The surface this antibody Fv covers is a patchwork of helices, loops and a little strand, with charged, aliphatic and aromatic side chains. It belongs to the S4 RNA-binding domain of small ribosomal subunit protein uS4 from Methanosarcina acetivorans.

The target sequence is RRLQTQVLRLGLARTVIQARQFITHGHIAINGRKATIPGMLVSKEDEMHIGYYGNSPLKNESHPE

The starting design is VH: EVQLVQSGAEVKKPGASVKVSCKASGYTFTDHLLHWVRQAPGQGLEWIGGINPESGRTIYRRKFQGRVTMTADTSTSTVYMELSSLRSEDTAVYYCARREYKGLDYWGQGTLVTVSS VL: DVQVTQSPSSLSASVGDRVTITCRSSQSLLNSNGNNVLSWYLHKPGKAPQLLIYEASTRESGVPDRFSGSGSGTDFTLTISSLQPEDFATYYCMQGFTARLTFGQGTKVEIK

This is the structural model for those sequences.
């Protein structure tokens, strides 16, 4: 099960192409840690812990414009 | 046309279990998570959990952990939600809904579950 | 977990009124692609909920122009510019940013 496919199933991206772009640009996290390889395999345990990067309650400081 | 068709109304006694089905059609069943949401009388919408129908993996709202089980059958394009140890406050309309990037874009018609002594 | 709070919990209004409902999230719902992962739903008794607005401000297909959404980050607003008889319903916001979804508690819009 590939990360890009799981991103699509979870509703985090509109298309597989967008899912790949979100991942390569650092928009996706697994267990709060950034994941940047669209083709990486995701374990069954981790697949329900995929989310947008920056899901921490801490202030997000990675917005230079 | 995307459709989610749910099983019919149920009447249960406290302590029993209920299993509600949701049959999906009109899209590739394994491409979307399905979520379950309920509304008790006089209450708002309450998310219960979701299931990845490809892997069978689930995520549940904490208050339902230990009482809810969601399963999927890819051969019939159907998900099930089973809620055990029923109490009167579990009386509600239970909905299945499809997850897409927009949110929950398609909903089943709802299944009334009544828990009464 | 992400908390989502709506205001008001109910309101009374007449046909033709402008109605504003707010939704506040305990954390930002703005993803790094610039989209807010917040949606609005309409729910009438005996019917399934209906998606109205997604990504905070985009109307779903078939939703009348009188419905609009705005806001970003943690603060969001649903506006009905001229209330119609069919708009008396309960409205919910929902965050989809995290794997566990969160609905606001709802806002019941009642006829005056």
């Amino acid at each position: 099960r590939r990360l890009q496919t799981q991103v699509l199933r979870l509703g985090l991206a509109r298309t597989v192409i967008q899912a790949r772009q979100f991942i390569t640009h650092g928009h996706i996290a697994i267990n709060g840690r950034k994941a940047t390889i669209p083709g990486m395999l995701v374990s069954k345990e981790d697949e329900m812990h995929i989310g947008y990067y920056g899901n921490s309650p801490l202030k997000n400081e990675s917005h230079p414009e | 046309e995307v459709q989610l068709v749910q099983s019919g109304a149920e009447v249960k006694k406290p302590g029993a279990s209920v299993k509600v089905s949701c049959k999906a059609s009109g899209y590739t069943f394994t491409d979307h998570l399905l979520h379950w949401v309920r509304q008790a009388p006089g209450q708002g919408l309450e998310w219960i959990g979701g299931i990845n129908p490809e892997s069978g993996r689930t995520i549940y709202r904490r208050k339902f952990q230990g009482r809810v089980t969601m399963t999927a059958d890819t051969s019939t394009s159907t998900v099930y939600m089973e809620l055990s140890s029923l109490r009167s406050e579990d009386t509600a309309v239970y909905y299945c809904a499809r997850r897409e990037y927009k949110g929950l874009d398609y909903w089943g018609q709802g299944t009334l579950v009544t828990v009464s002594s | 977990d992400v908390q989502v709070t709506q205001s008001p919990s109910s309101l009374s209004a007449s046909v033709g009124d402008r109605v504003t409902i707010t939704c506040r999230s305990s954390q930002s719902l703005l993803n790094s692609n610039g989209n807010n992962v917040l949606s609005w739903y309409l729910h009438k008794p005996g019917k399934a909920p209906q998606l109205l607005i997604y990504e905070a401000s985009t109307r779903e297909s078939g939703v009348p122009d009188r419905f609009s959404g705005s806001g970003s980050g943690t603060d969001f607003t649903l506006t009905i510019s001229s209330l119609q008889p069919e708009d008396f319903a309960t409205y919910y916001c929902m965050q989809g940013f995290t794997a566990r979804l969160t609905f606001g508690q709802g806002t019941k819009v009642e006829i005056k």

All structures and binding effects described here are computed, not measured. Binder residues are marked VH or VL, and numbering runs sequentially along each chain rather than following an antibody scheme. Each round is compared with the current lead, initially the starting design.

Round 1 combines VH R57→E/VL Q27→T/VL N33→L, in CDR-H2 and CDR-L1. The starting design cannot be placed reliably on the target, so the old residues have no assignable contacts. The combination is expected to enhance affinity and becomes the current lead. VH E57 lies against target K44 and E47, forming a salt bridge with the lysine. VL L33 rests on target F22, H27 and Y52, while VL T27 grazes target N55. Removing a positive charge near a lysine could help, as could offering leucine to an aromatic patch, but this round cannot separate the swaps.

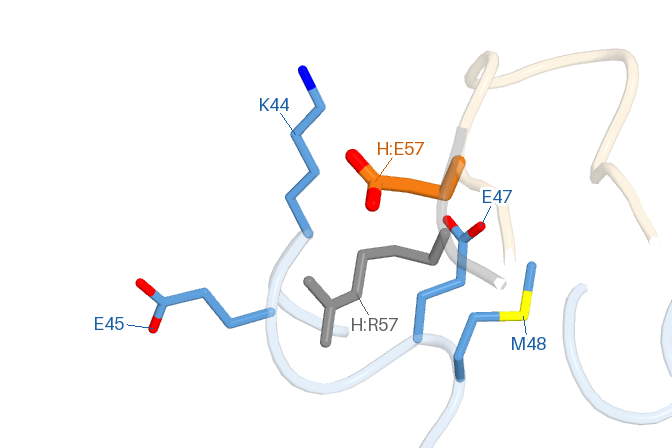
VH R57→E near target K44, E45, E47 and M48, with the old side chain gray, the new one orange and target residues blue. In every panel, a dashed line is a polar contact in that particular model; a bond that most other predictions lack is treated as absent in the text.

Round 2 tries VH L33→Q in CDR-H1. The leucine packs against target R9, L10 and M48 and shares a backbone-to-backbone hydrogen bond with R9. The swap is predicted to be deleterious and is dropped. The variant has no dependable binding pose, but a polar amide is probably a poor substitute for leucine against these largely greasy neighbors.

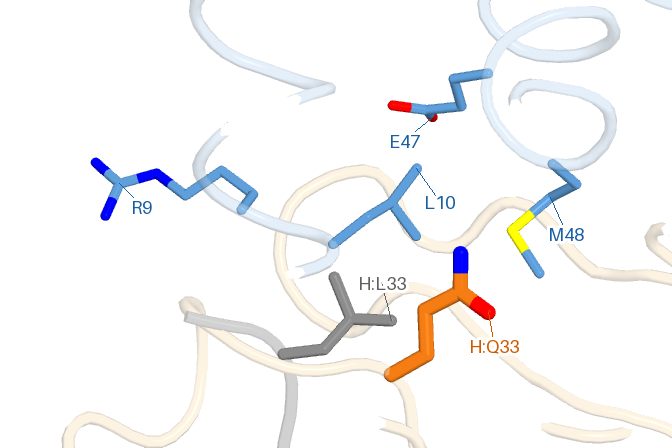
VH L33→Q with target R9, L10, E47 and M48.

Round 3 makes VH L33→R, replacing the same leucine on target R9, L10 and M48. This is expected to reduce affinity sharply, so leucine stays. Again the complex cannot be modelled with confidence. Arginine would bring a long, positive side chain next to target R9, plausibly adding repulsion and crowding to the loss of nonpolar packing.

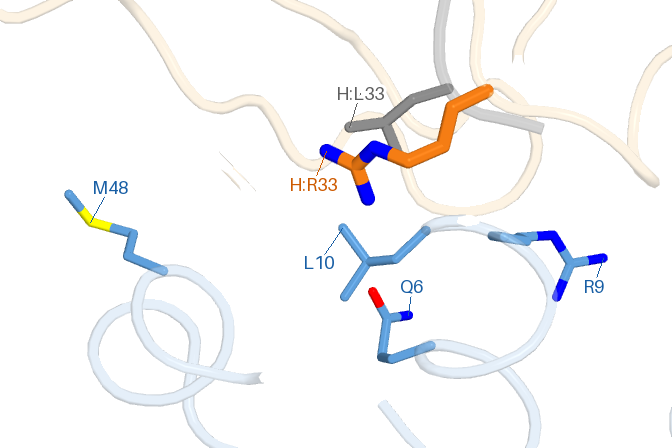
VH L33→R with target Q6, R9, L10 and M48.

Round 4 tests VH E57→S, where the glutamate touches target E47 and pairs its charge with target K44. The swap is predicted to be beneficial and is carried forward. Serine still packs against K44 and hydrogen bonds to its backbone. Nearby, the backbone of VH S55 gains a hydrogen bond to that lysine, while VH D31 loses its packing against target L8. A small side chain may let CDR-H2 settle in a way that is worth more than the salt bridge.

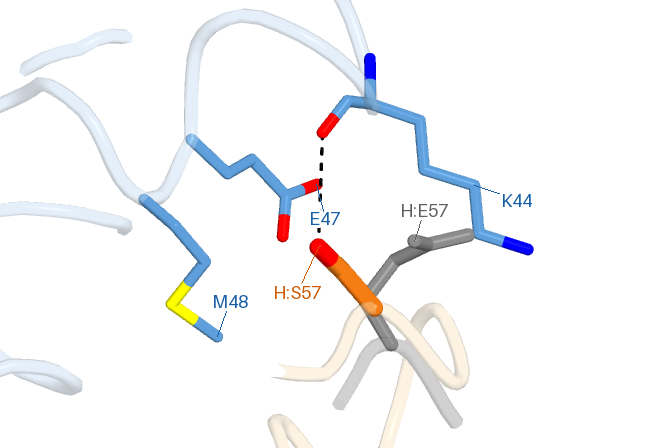
VH E57→S beside target K44, E47 and M48.

Round 5 brings together VH D31→T/VH L33→R/VL S32→N. VH D31 only brushes target L8 and R9, VH L33 sits on target R9, L10 and M48, and VL S32 hydrogen bonds to target H27 and the backbone of target Y53. The set is predicted to be strongly deleterious and is discarded. No reliable pose emerges. VH L33→R caused a large predicted loss alone and could account for this one, leaving the effects of the other swaps unknown.

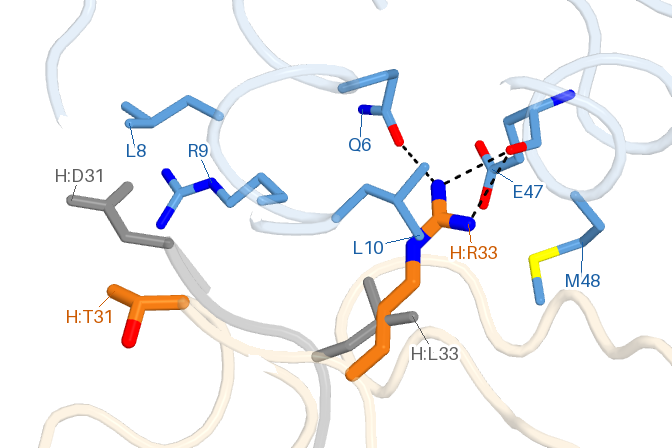
VH D31→T/VH L33→R among target Q6, L8, R9, L10, E47 and M48.

Round 6 applies VH H32→L/VH Y101→R/VL L33→I. VH H32 makes glancing contact with target R9, VH Y101 in CDR-H3 leans on target R14, and VL L33 covers target F22, H27 and Y52. Together the swaps are expected to reduce affinity greatly, and the current lead stands. The new contacts cannot be read with confidence. Placing an arginine against target R14 is a reasonable suspect, though no variant isolates it.

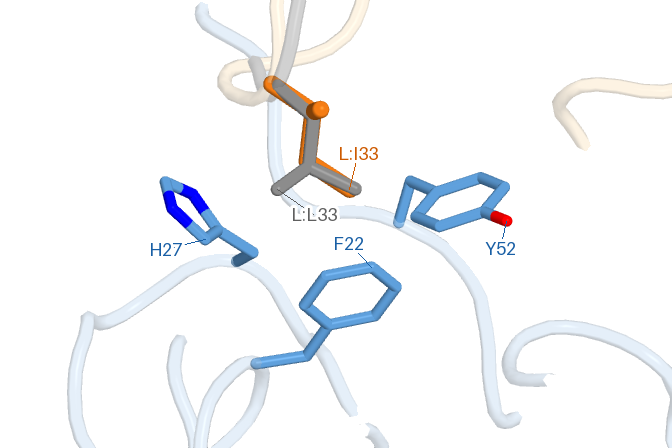
VL L33→I with target F22, H27 and Y52.

Round 7 turns to VH E100→T in CDR-H3, where the glutamate only just reaches target G11. The swap is expected to enhance affinity substantially and joins the current lead. Threonine touches G11 just as lightly, and VH D31 regains its packing against target L8. These contacts do not explain so large an effect. Perhaps a shorter, uncharged side chain costs less to withdraw from water, or its branching steadies the loop.

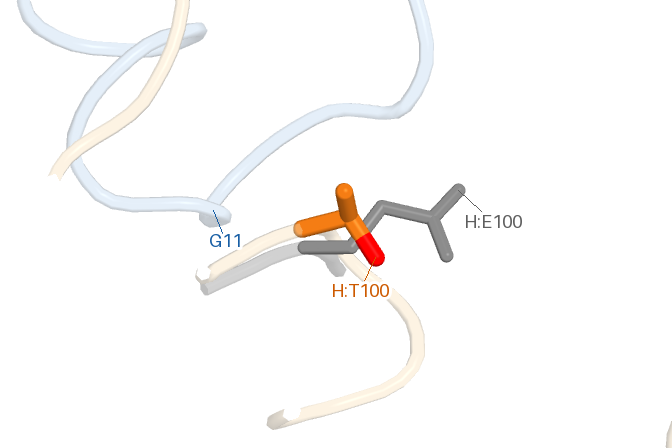
VH E100→T near target G11.

Round 8 examines VL N31→L, at a CDR-L1 asparagine that lies against target Y52. The change is predicted to be deleterious and is not kept. Leucine still meets Y52, and VH N52 picks up contact with target R9, but VH D31 loses its packing against target L8, as does VH R99 against target L10. This suggests that a light-chain swap can shift the whole Fv at the heavy chain's expense.

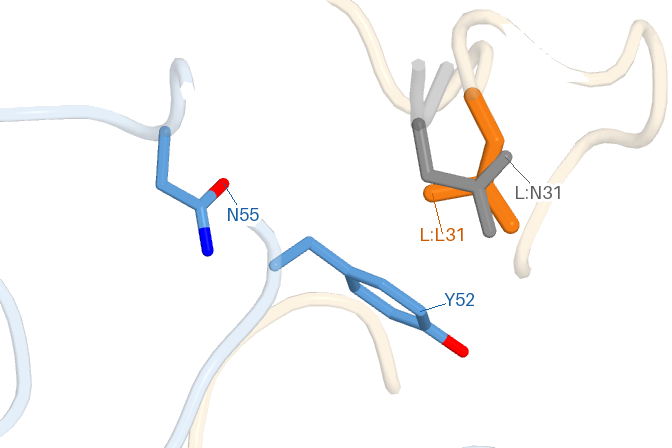
VL N31→L beside target Y52 and N55.

Round 9 moves next door with VL L30→Y, replacing a leucine that has no consistent contact with the target. The predicted effect is neutral, and the current lead is unchanged. Tyrosine finds no lasting partner either, although VH S55 gains contact with target R1. The position probably lies too far from the target for a larger ring to matter.

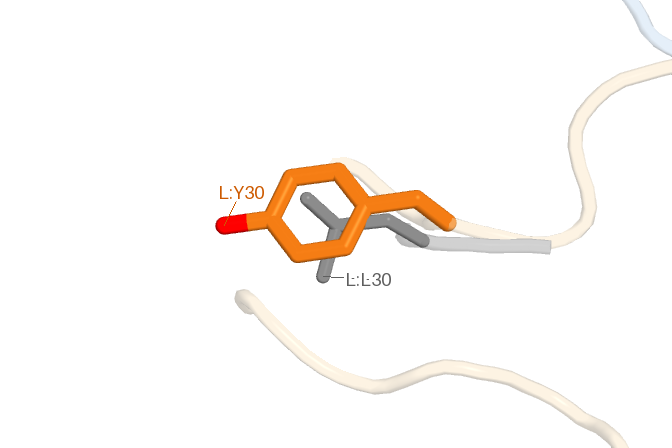
VL L30→Y, with no target residue close enough to be drawn.

Round 10 introduces VH S57→M, where the serine rests against target K44. Methionine is expected to reduce affinity markedly, so serine remains. The longer side chain reaches both K44 and target E47, but the hydrogen bond from the VH S55 backbone to K44 disappears. Extra bulk seems to displace the loop, so touching more of the target need not mean a better fit.

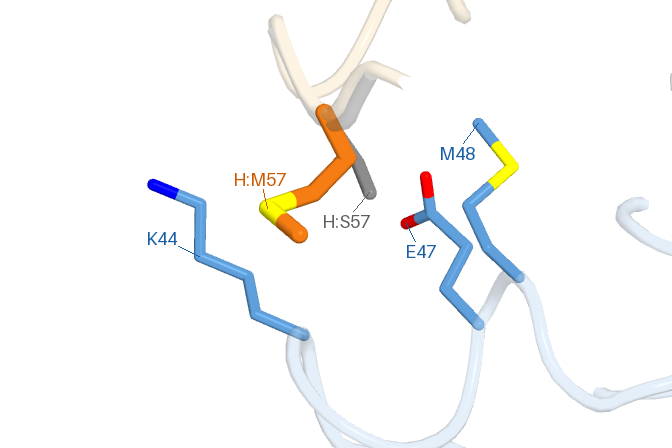
VH S57→M with target K44, E47 and M48.

Round 11 restores a starting residue with VL L33→N. In the current lead, this leucine contacts target F22 and H27. The reversal is predicted to be neutral, and leucine is retained. Asparagine keeps the contact with F22, while VL S32 now packs against H27, possibly compensating. This hints that the leucine was not the main source of the gain in round 1, although the rest of the design has since changed.

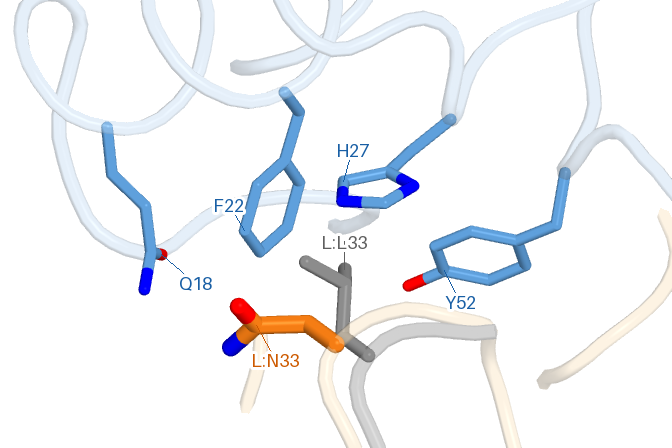
VL L33→N among target Q18, F22, H27 and Y52.

Round 12 tests VH E54→Q in CDR-H2. The glutamate lies against target R1 and R9 and forms salt bridges with both. The swap is predicted to be neutral and is not adopted. Glutamine keeps only the packing against R9. The salt bridges apparently add little net benefit, as is common when water competes for charged groups.

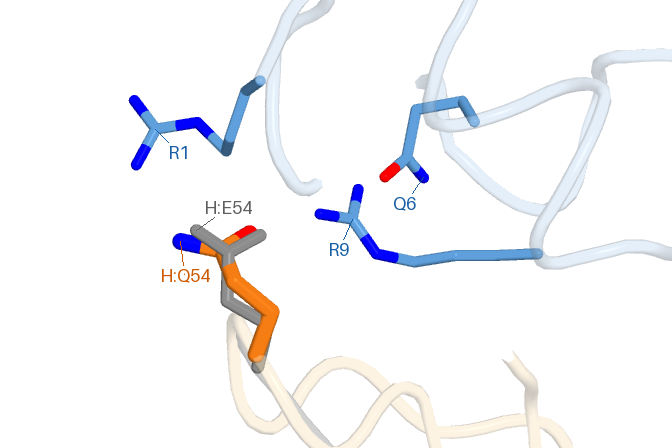
VH E54→Q near target R1, Q6 and R9.

Round 13 makes VH S57→D, again replacing the serine that sits against target K44. Aspartate is predicted to be strongly deleterious and is set aside. It contacts K44 and target E47, bringing its negative charge close to that of E47, and the VH S55 backbone loses its hydrogen bond to K44. Repulsion may contribute, but that bond is absent with glutamate and methionine too, which points to size as the shared problem.

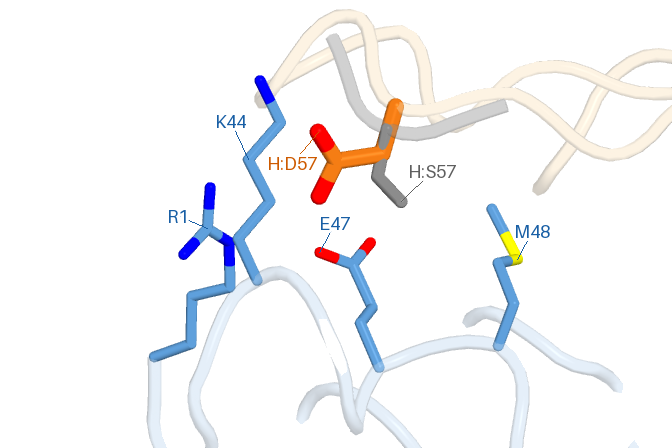
VH S57→D with target R1, K44, E47 and M48.

Round 14 tries VH R99→Q, at a CDR-H3 arginine that packs against target L10 and G11. The swap is expected to reduce affinity severely, and arginine stays. With no trustworthy pose for the variant, the cause is uncertain. Arginine's long side chain may supply packing that glutamine cannot, or it may support the shape of the loop.

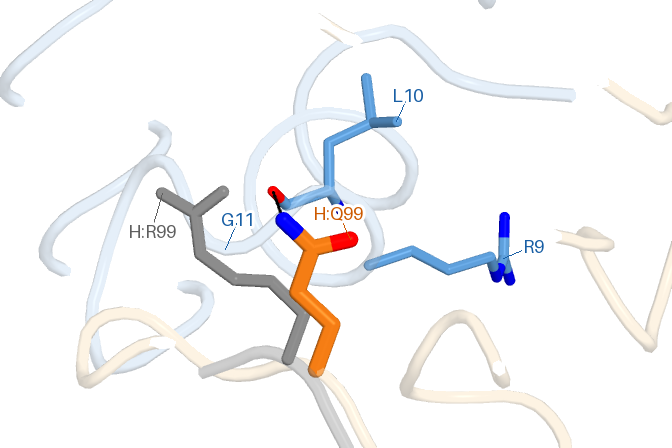
VH R99→Q beside target R9, L10 and G11.

Round 15 applies VH E54→D to the glutamate that pairs with target R1 and R9. The shorter acid is predicted to be neutral, so the current lead keeps glutamate. Aspartate holds the packing and salt bridge with R9 but no longer reaches R1. Together with the glutamine variant, this suggests that contact with R1 is dispensable.

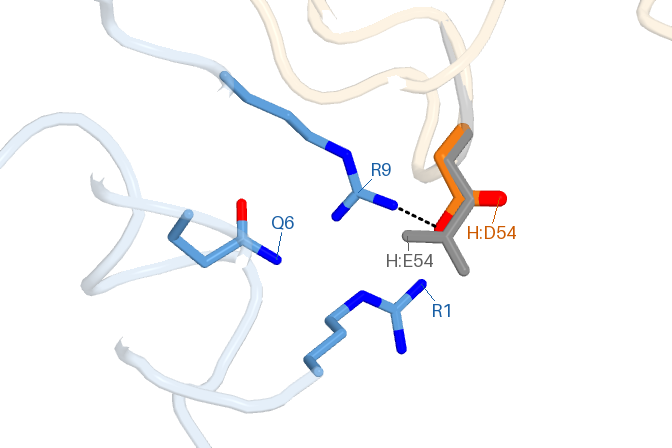
VH E54→D near target R1, Q6 and R9.

The best design overall is the lead from round 7, which differs from the start by VH R57→S/VH E100→T/VL Q27→T/VL N33→L. Together these swaps are expected to enhance affinity greatly, and the interface is modelled with moderate confidence.

Its sequence is VH: EVQLVQSGAEVKKPGASVKVSCKASGYTFTDHLLHWVRQAPGQGLEWIGGINPESGSTIYRRKFQGRVTMTADTSTSTVYMELSSLRSEDTAVYYCARRTYKGLDYWGQGTLVTVSS VL: DVQVTQSPSSLSASVGDRVTITCRSSTSLLNSLGNNVLSWYLHKPGKAPQLLIYEASTRESGVPDRFSGSGSGTDFTLTISSLQPEDFATYYCMQGFTARLTFGQGTKVEIK

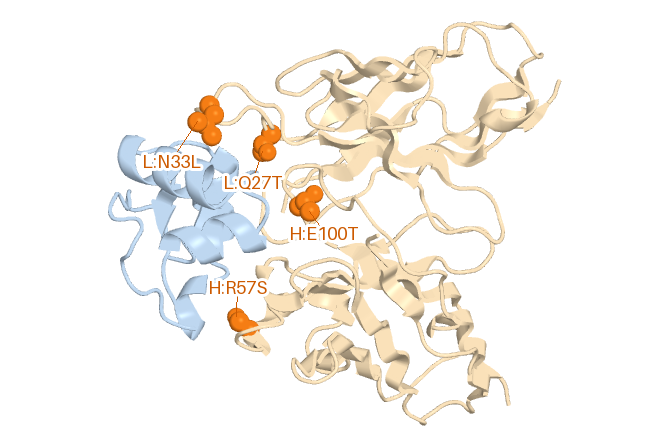
The whole final complex, with the target pale blue, the binder pale orange and the side chains that differ from the start as orange spheres.

The predictions favor a binder anchored on target R9, L10, G11 and M48, with nonpolar leucine at VH 33 and long arginine at VH 99. They prefer a small serine at VH 57, beside target K44, and uncharged threonine over glutamate at VH 100. Asparagine suits VL 31, against target Y52, better than leucine does. In the final model, VH Y101 also meets target R14, VL F97 packs against target Y52, N55, P57 and L58, and VL R100 forms a salt bridge with target E61, though none of these is tested alone.

There is predicted latitude at VH 54, VL 30 and VL 33, at least for the residues tried. The changes to avoid are polar or positive side chains at VH 33, bulkier or acidic ones at VH 57, and shortening VH R99 to glutamine. On this surface, the predictions favor side chains that appear to let the loops sit well over those that simply add a salt bridge or more hydrophobic bulk.